A tyrosine on a loop of bacterial small ribosomal subunit protein bS6 is the landmark of this site: all three helices of the starting minibinder meet around it. Beside it lies the target's β-sheet, with a binder helix across its face and a binder loop along its edge.

Target sequence: MREYELMCVVHPDLDENALSEMVKRISGWVTDNGGTVLKADVWGKRQLAYPIRKQKQGQYVLFQVNMAPSTGAILERNLRFQEPILRFLLSVK

Starting binder sequence: SEREAKRRFLERVRRFRERLKRKIERGEEVKISEDFYYQILTVLDGIVGSESVYADRKGETKKNIVVPAKEEYLRSFLRIVDKAIEVLERELQ

Co-folded model of the target and the binder:
Amino acid sequence: MREYELMCVVHPDLDENALSEMVKRISGWVTDNGGTVLKADVWGKRQLAYPIRKQKQGQYVLFQVNMAPSTGAILERNLRFQEPILRFLLSVK
Amino acid sequence: SEREAKRRFLERVRRFRERLKRKIERGEEVKISEDFYYQILTVLDGIVGSESVYADRKGETKKNIVVPAKEEYLRSFLRIVDKAIEVLERELQ
Repeated sequence: MREYELMCVVHPDLDENALSEMVKRISGWVTDNGGTVLKADVWGKRQLAYPIRKQKQGQYVLFQVNMAPSTGAILERNLRFQEPILRFLLSVK
Repeated sequence: SEREAKRRFLERVRRFRERLKRKIERGEEVKISEDFYYQILTVLDGIVGSESVYADRKGETKKNIVVPAKEEYLRSFLRIVDKAIEVLERELQ
């Protein structure tokens, strides 16, 4: 088990309810694989340095998690299937 | 344009890279705004390696990321910055 930081950059047009469901879904991938979500912090919309998929903004969500390294591969696979996610950044602490 | 915004951002990151290199030579900490920090990281997609930059957040009014004056931390961040530059250069070709 190690601590990780996961930053997700989500499409700016996802409404509050859909964003909340996305956060729950991502958290579920951590907990279903034996990890713990220490924090899930919704930062809100931020200006991107340059457009990504024509979006000038993205919604930032910062997760702090404790999980096995093998769970990181599972997260990467699952996150890449999430259409509203423009970018994700998984880093070890 | 999207391409022009990306080119302007690449120039900002290159200037920061040179500042970071000087901080490494001098053994000094480097400050970067939280926004700029995550803008750089957003260039990278997926897992940001097994050795992410460690940085303490400090500041009373606006959040800044501080990379401590330790060679291992500064060089780790330089590797991330270099990778981001590589991705931007490749995308602009």

All structures and binding outcomes here are computed, and none has been measured. Each trial mutates the working design, the best so far, and is compared with it.

## Trial 1

Is G46P with I47D enhancing, neutral or detrimental for affinity?

Result: Strongly detrimental, as predicted. Binder Gly46 forms backbone hydrogen bonds with target Phe88 and Leu90, whereas proline, which has no amide hydrogen, only rests against Phe88. Asp47 trades isoleucine's packing on target Glu76 and Leu90 for a salt bridge with Arg80. Broken backbone pairing is the likely cause, though neither mutation is isolated. Both are dropped.

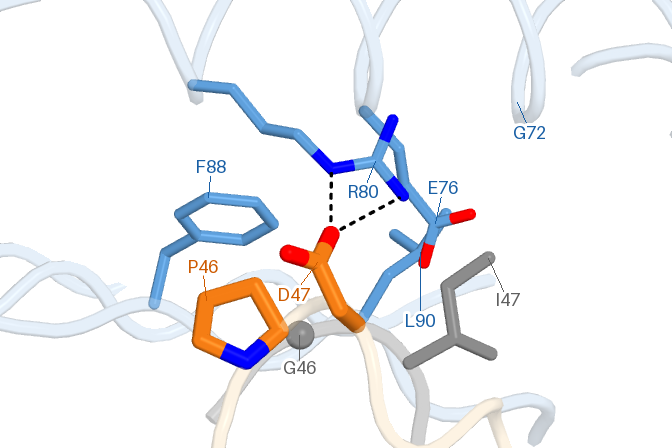
G46P and I47D near target Arg80, Phe88 and Leu90, with old side chains gray, new ones orange and target residues blue. In every panel, a dashed line is a polar contact in that particular model; the text goes by what most predictions agree on, which may be fewer bonds.

## Trial 2

Does V53I with A55Q affect binding?

Result: It seems to: predicted binding improves, and both mutations enter the working design. Ile53, in a binder loop, grazes target Val92, where valine had no lasting contact. Strand position 55 has no stable contact before or after. The contacts do not explain the gain.

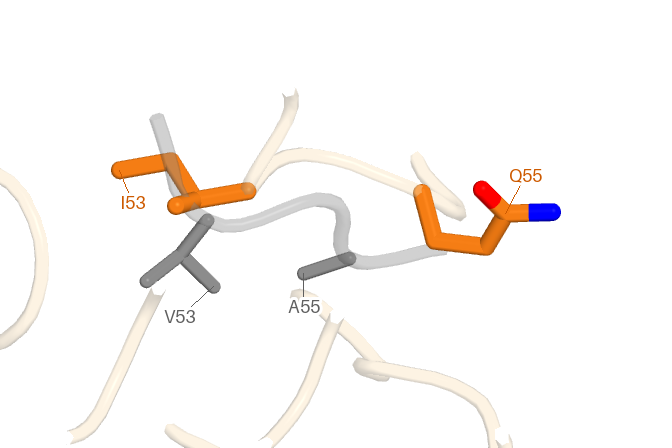
V53I and A55Q, with no target residue close enough to draw.

## Trial 3

If only improved binders merit the budget, does F9Y with L44F qualify?

Result: It doesn't; predicted binding drops sharply. Phe9, on the binder's first helix, lies against target Ala49 and Tyr50, while binder loop residue Leu44 makes no consistent contact. The variant cannot be placed reliably on the target, so neither the added hydroxyl nor the new ring can be singled out.

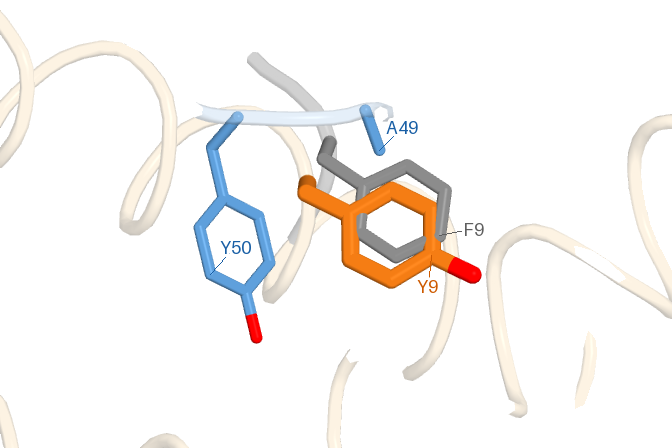
F9Y beside target Ala49 and Tyr50.

## Trial 4

Does A5M with T42N retain, exceed or fall short of the working design's binding?

Result: It is predicted to retain it, and is not adopted. On the first helix, Met5 reaches target Pro51 as well as Tyr50. On the second, Asn42 keeps threonine's backbone hydrogen bond to target Arg87 and adds a bond to Tyr60. Extra contacts need not bring a net benefit.

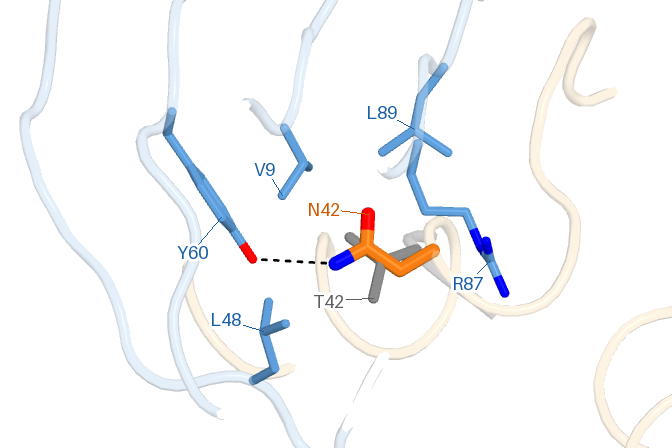
T42N among target Tyr60, Arg87 and Leu89.

## Trial 5

Is K6Y with E34V worth synthesizing for tighter binding?

Result: No, it is expected to bind worse. Binder Tyr6 keeps lysine's contact with target Tyr50 and adds a hydrogen bond to the Pro51 backbone. Val34, on the second helix, touches target Trp43 as glutamate did. Binder Leu88 loses contact with Tyr50, perhaps crowded by the new ring, but either mutation could be responsible.

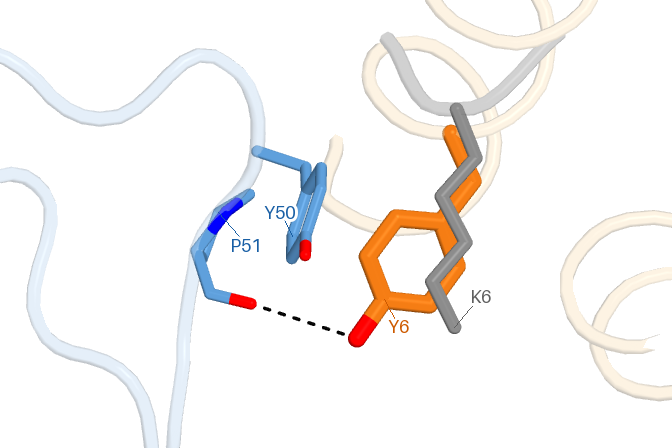
K6Y beside target Tyr50 and Pro51.

## Trial 6

Can T42V with I47D be regarded as beneficial for engaging the target?

Result: No, the modelled effect is inconsequential, and the working design stands. Binder Val42 leans on target Arg87 without threonine's backbone hydrogen bond. Asp47 gives up isoleucine's packing and only brushes target Leu89 and Leu90. This tolerance of aspartate points to proline as the main problem in trial 1.

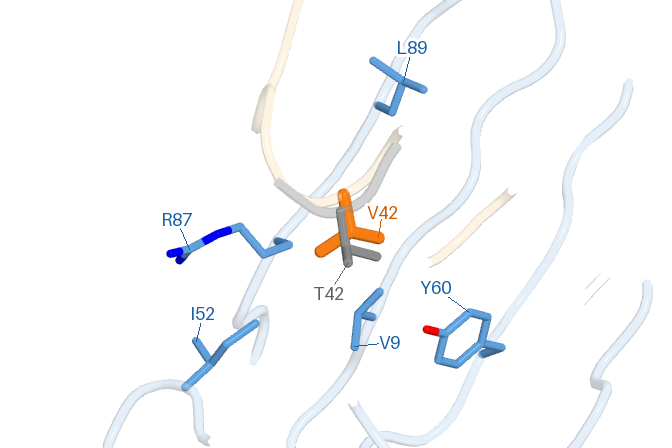
T42V among target Val9, Tyr60 and Arg87.

## Trial 7

How would you classify G46Y with V48F: enhancing, neutral or detrimental?

Result: Detrimental, with a large predicted loss, so neither is kept. Both rings find target surface, Tyr46 on Glu76 and Phe88, and Phe48 on Pro69, Gly72 and Leu90. However, the backbone hydrogen bonds that glycine and valine made with the target strand disappear. Bulky side chains probably push the loop out of alignment.

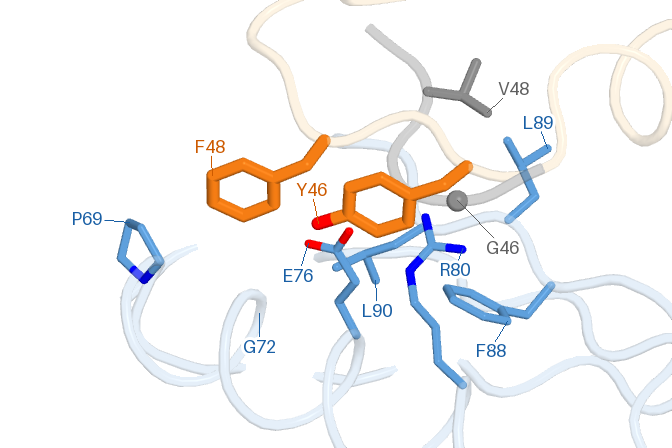
G46Y and V48F near target Pro69, Glu76, Phe88 and Leu90.

## Trial 8

Does S50Q change how well the binder holds the target?

Result: It doesn't appear to; computed binding is similar, and serine stays. Binder Ser50 skims target Val92, while Gln50 pairs with it backbone to backbone. Meanwhile, binder Arg57 loses a salt bridge with target Glu5, which may offset the new bond.

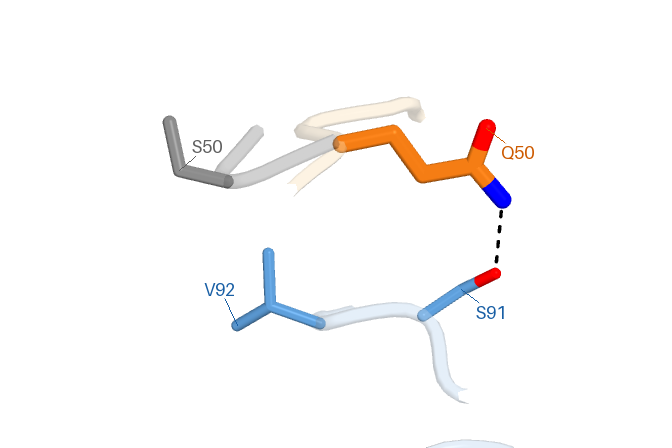
S50Q beside target Ser91 and Val92.

## Trial 9

With funds only for variants that bind better, does E51L make the cut?

Result: It does; predicted binding goes up, and Leu51 is carried forward. Glutamate at this loop position hardly reaches target Val92. With leucine, the backbones of binder residues 51 and 49 both bond to Val92, and binder Glu34 gains a salt bridge with target Arg46, although the Arg57 bridge is again lost. Leucine may favor a loop shape that extends the pairing along the sheet.

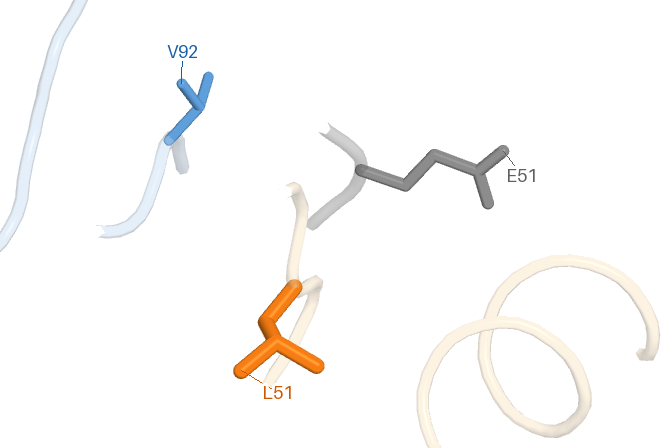
E51L near target Val92, with the old binder laid onto the new pose.

## Trial 10

Does E34R match, exceed or fall short of the working design?

Result: It falls far short in predicted binding and is discarded. Binder Arg34 still lies against target Trp43, but glutamate's salt bridge with target Arg46 is gone. The mutation puts a positive charge near another, so repulsion plausibly contributes.

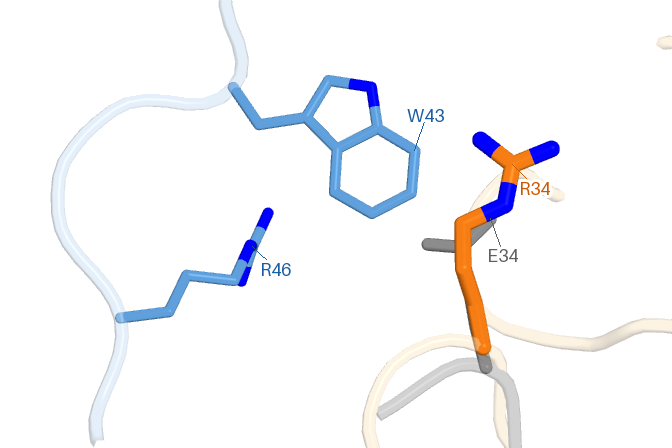
E34R beside target Trp43 and Arg46.

## Trial 11

If the goal is tighter binding, is I47V worth making?

Result: Probably not; modelled binding looks unchanged. The shorter binder side chain keeps contact with target Glu76 but no longer reaches Leu90. Binder Glu34 also loses its bridge with target Arg46 at no evident cost, suggesting that trial 10 reflects the arginine introduced more than the bridge removed.

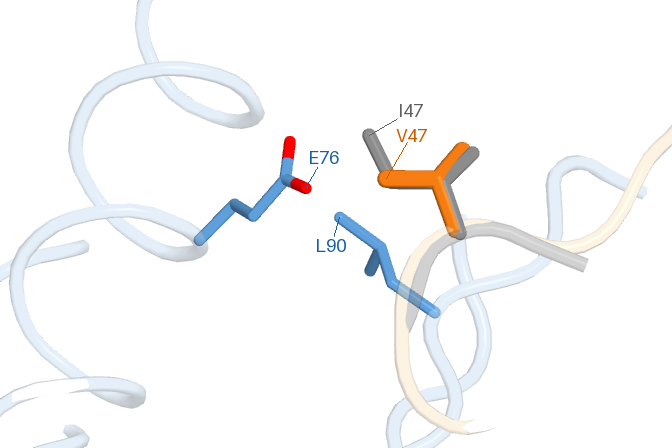
I47V beside target Glu76 and Leu90.

## Trial 12

Does T42P with V48P benefit engagement of the target?

Result: No, the pair is predicted to be highly detrimental and is dropped. Binder Pro42 keeps the bond to target Arg87 and adds packing on Met7, Val9 and Tyr60. Pro48, however, loses valine's contact with target Leu89 and its backbone bond to Leu90. Interrupted pairing may be to blame, as may helix strain from Pro42.

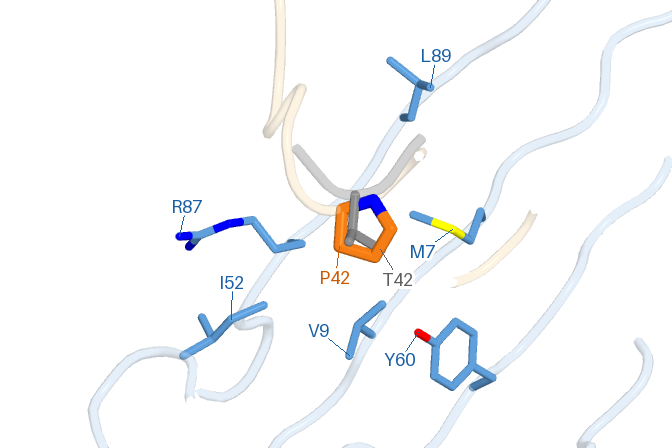
T42P among target Met7, Val9, Tyr60 and Arg87.

## Trial 13

Is the effect of Y38A with L51R on affinity enhancing, neutral or detrimental?

Result: Detrimental in the prediction, so the working design stands. Tyr38, on the binder's second helix, hydrogen bonds to target Glu5 and covers Met7, Trp43 and Tyr60; alanine loses Glu5 and Met7. Arg51 only grazes target Val92 and Lys93, and the backbone bonds from binder positions 49 and 51 vanish. Either loss could account for the decline.

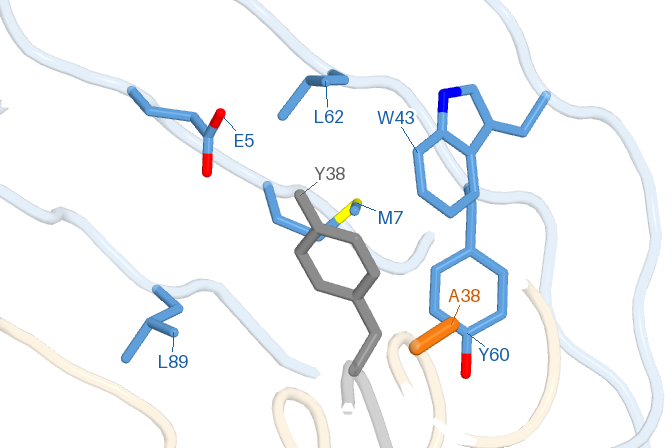
Y38A among target Glu5, Met7, Trp43 and Tyr60.

## Trial 14

Does D35N with V43R make a difference to binding?

Result: It seems to: predicted binding weakens greatly, and neither is kept. Both sit on the binder's second helix. Neutral Asn35 loses aspartate's salt bridge with target Arg46. Arg43 keeps valine's packing on target Tyr50, hydrogen bonds to it and reaches Ile52, but binder Ala5 loses Tyr50 and Thr42 loses its bond to target Arg87. Lost charge and crowding are both plausible causes.

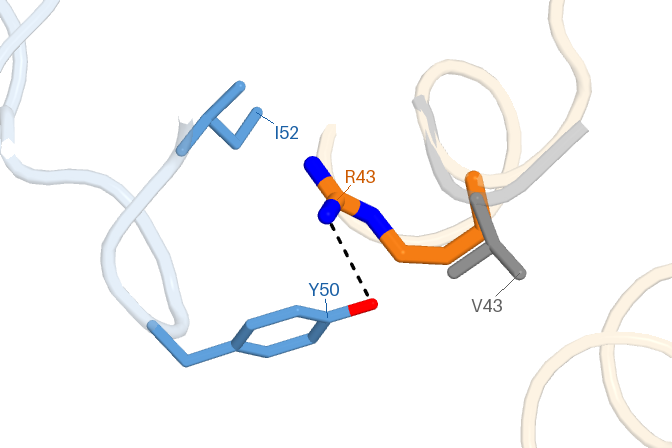
V43R beside target Tyr50 and Ile52.

## Trial 15

Would T42E with V48W qualify for a budget reserved for better binders?

Result: It wouldn't; computed binding falls steeply. Binder Thr42 and Val48 normally bond to target Arg87 and Leu90, respectively, but the variant yields no trustworthy arrangement of the complex. A charge in partly hydrophobic surroundings, or a large ring at the sheet's edge, might be hard to accommodate.

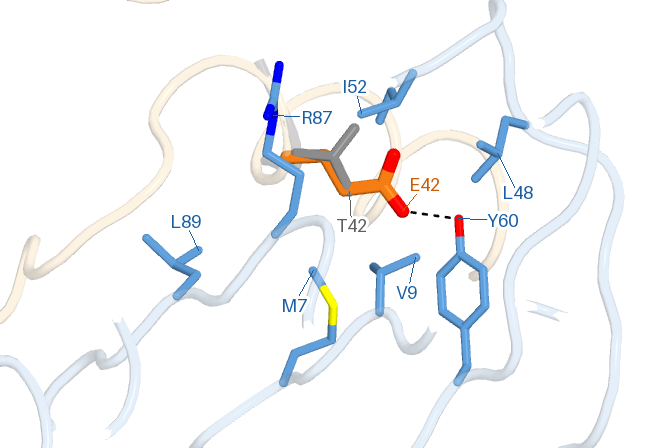
T42E among target Val9, Tyr60, Arg87 and Leu89.

## Trial 16

Does F9H with R75D retain, exceed or fall short of the working design's binding?

Result: It is predicted to exceed it, and both mutations are kept. Binder His9 offers a smaller, more polar ring that touches target Ala49 and Tyr50, as phenylalanine did. Position 75, on the third helix, reverses charge with no stable target contact either way. The contacts leave this improvement unexplained.

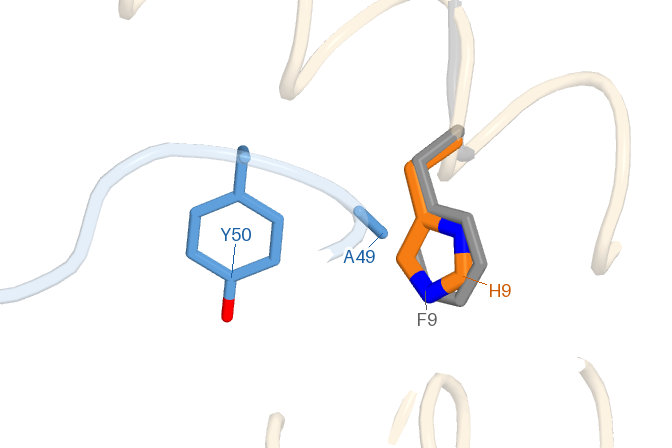
F9H beside target Ala49 and Tyr50.

## What this target wants

The best design carries F9H, E51L, V53I, A55Q and R75D. Its predicted binding is far better than the starting binder's, and its interface is modelled with confidence.

Final binder sequence: SEREAKRRHLERVRRFRERLKRKIERGEEVKISEDFYYQILTVLDGIVGSLSIYQDRKGETKKNIVVPAKEEYLDSFLRIVDKAIEVLERELQ

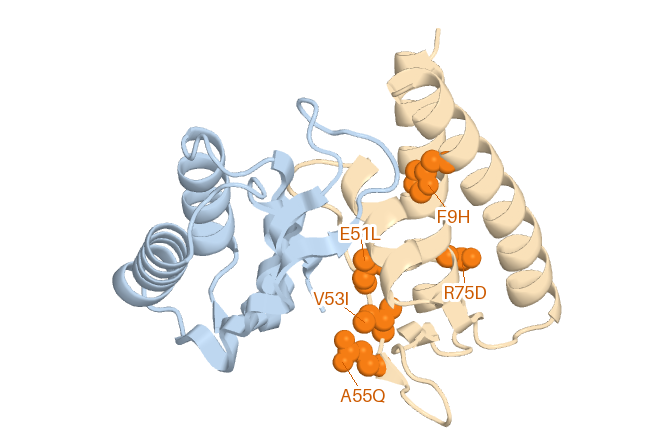
The final complex, with the target pale blue, the binder pale orange and side chains that differ from the start as orange spheres.

The predictions favor a binder loop whose backbone pairs with target Phe88, Leu90 and Val92. That means glycine at binder position 46, compact valine at 48, and leucine at 51, the only improvement traced to a single mutation. Binder Asp45 adds a salt bridge with target Arg80, while position 47 is more forgiving.

On the binder's second helix, they favor tyrosine at 38 across the sheet, acidic residues at 34 and 35 facing target Arg46, and a small, uncharged residue such as threonine, asparagine or valine at 42. Around target Tyr50, the best design keeps binder Ala5, Lys6, Val43 and Leu88, with a histidine ring at 9.

The predictions disfavor arginine at binder position 34. On evidence from paired mutations, they also argue against proline or bulky rings at 46 and 48, and against gaining side-chain contacts at the expense of backbone pairing.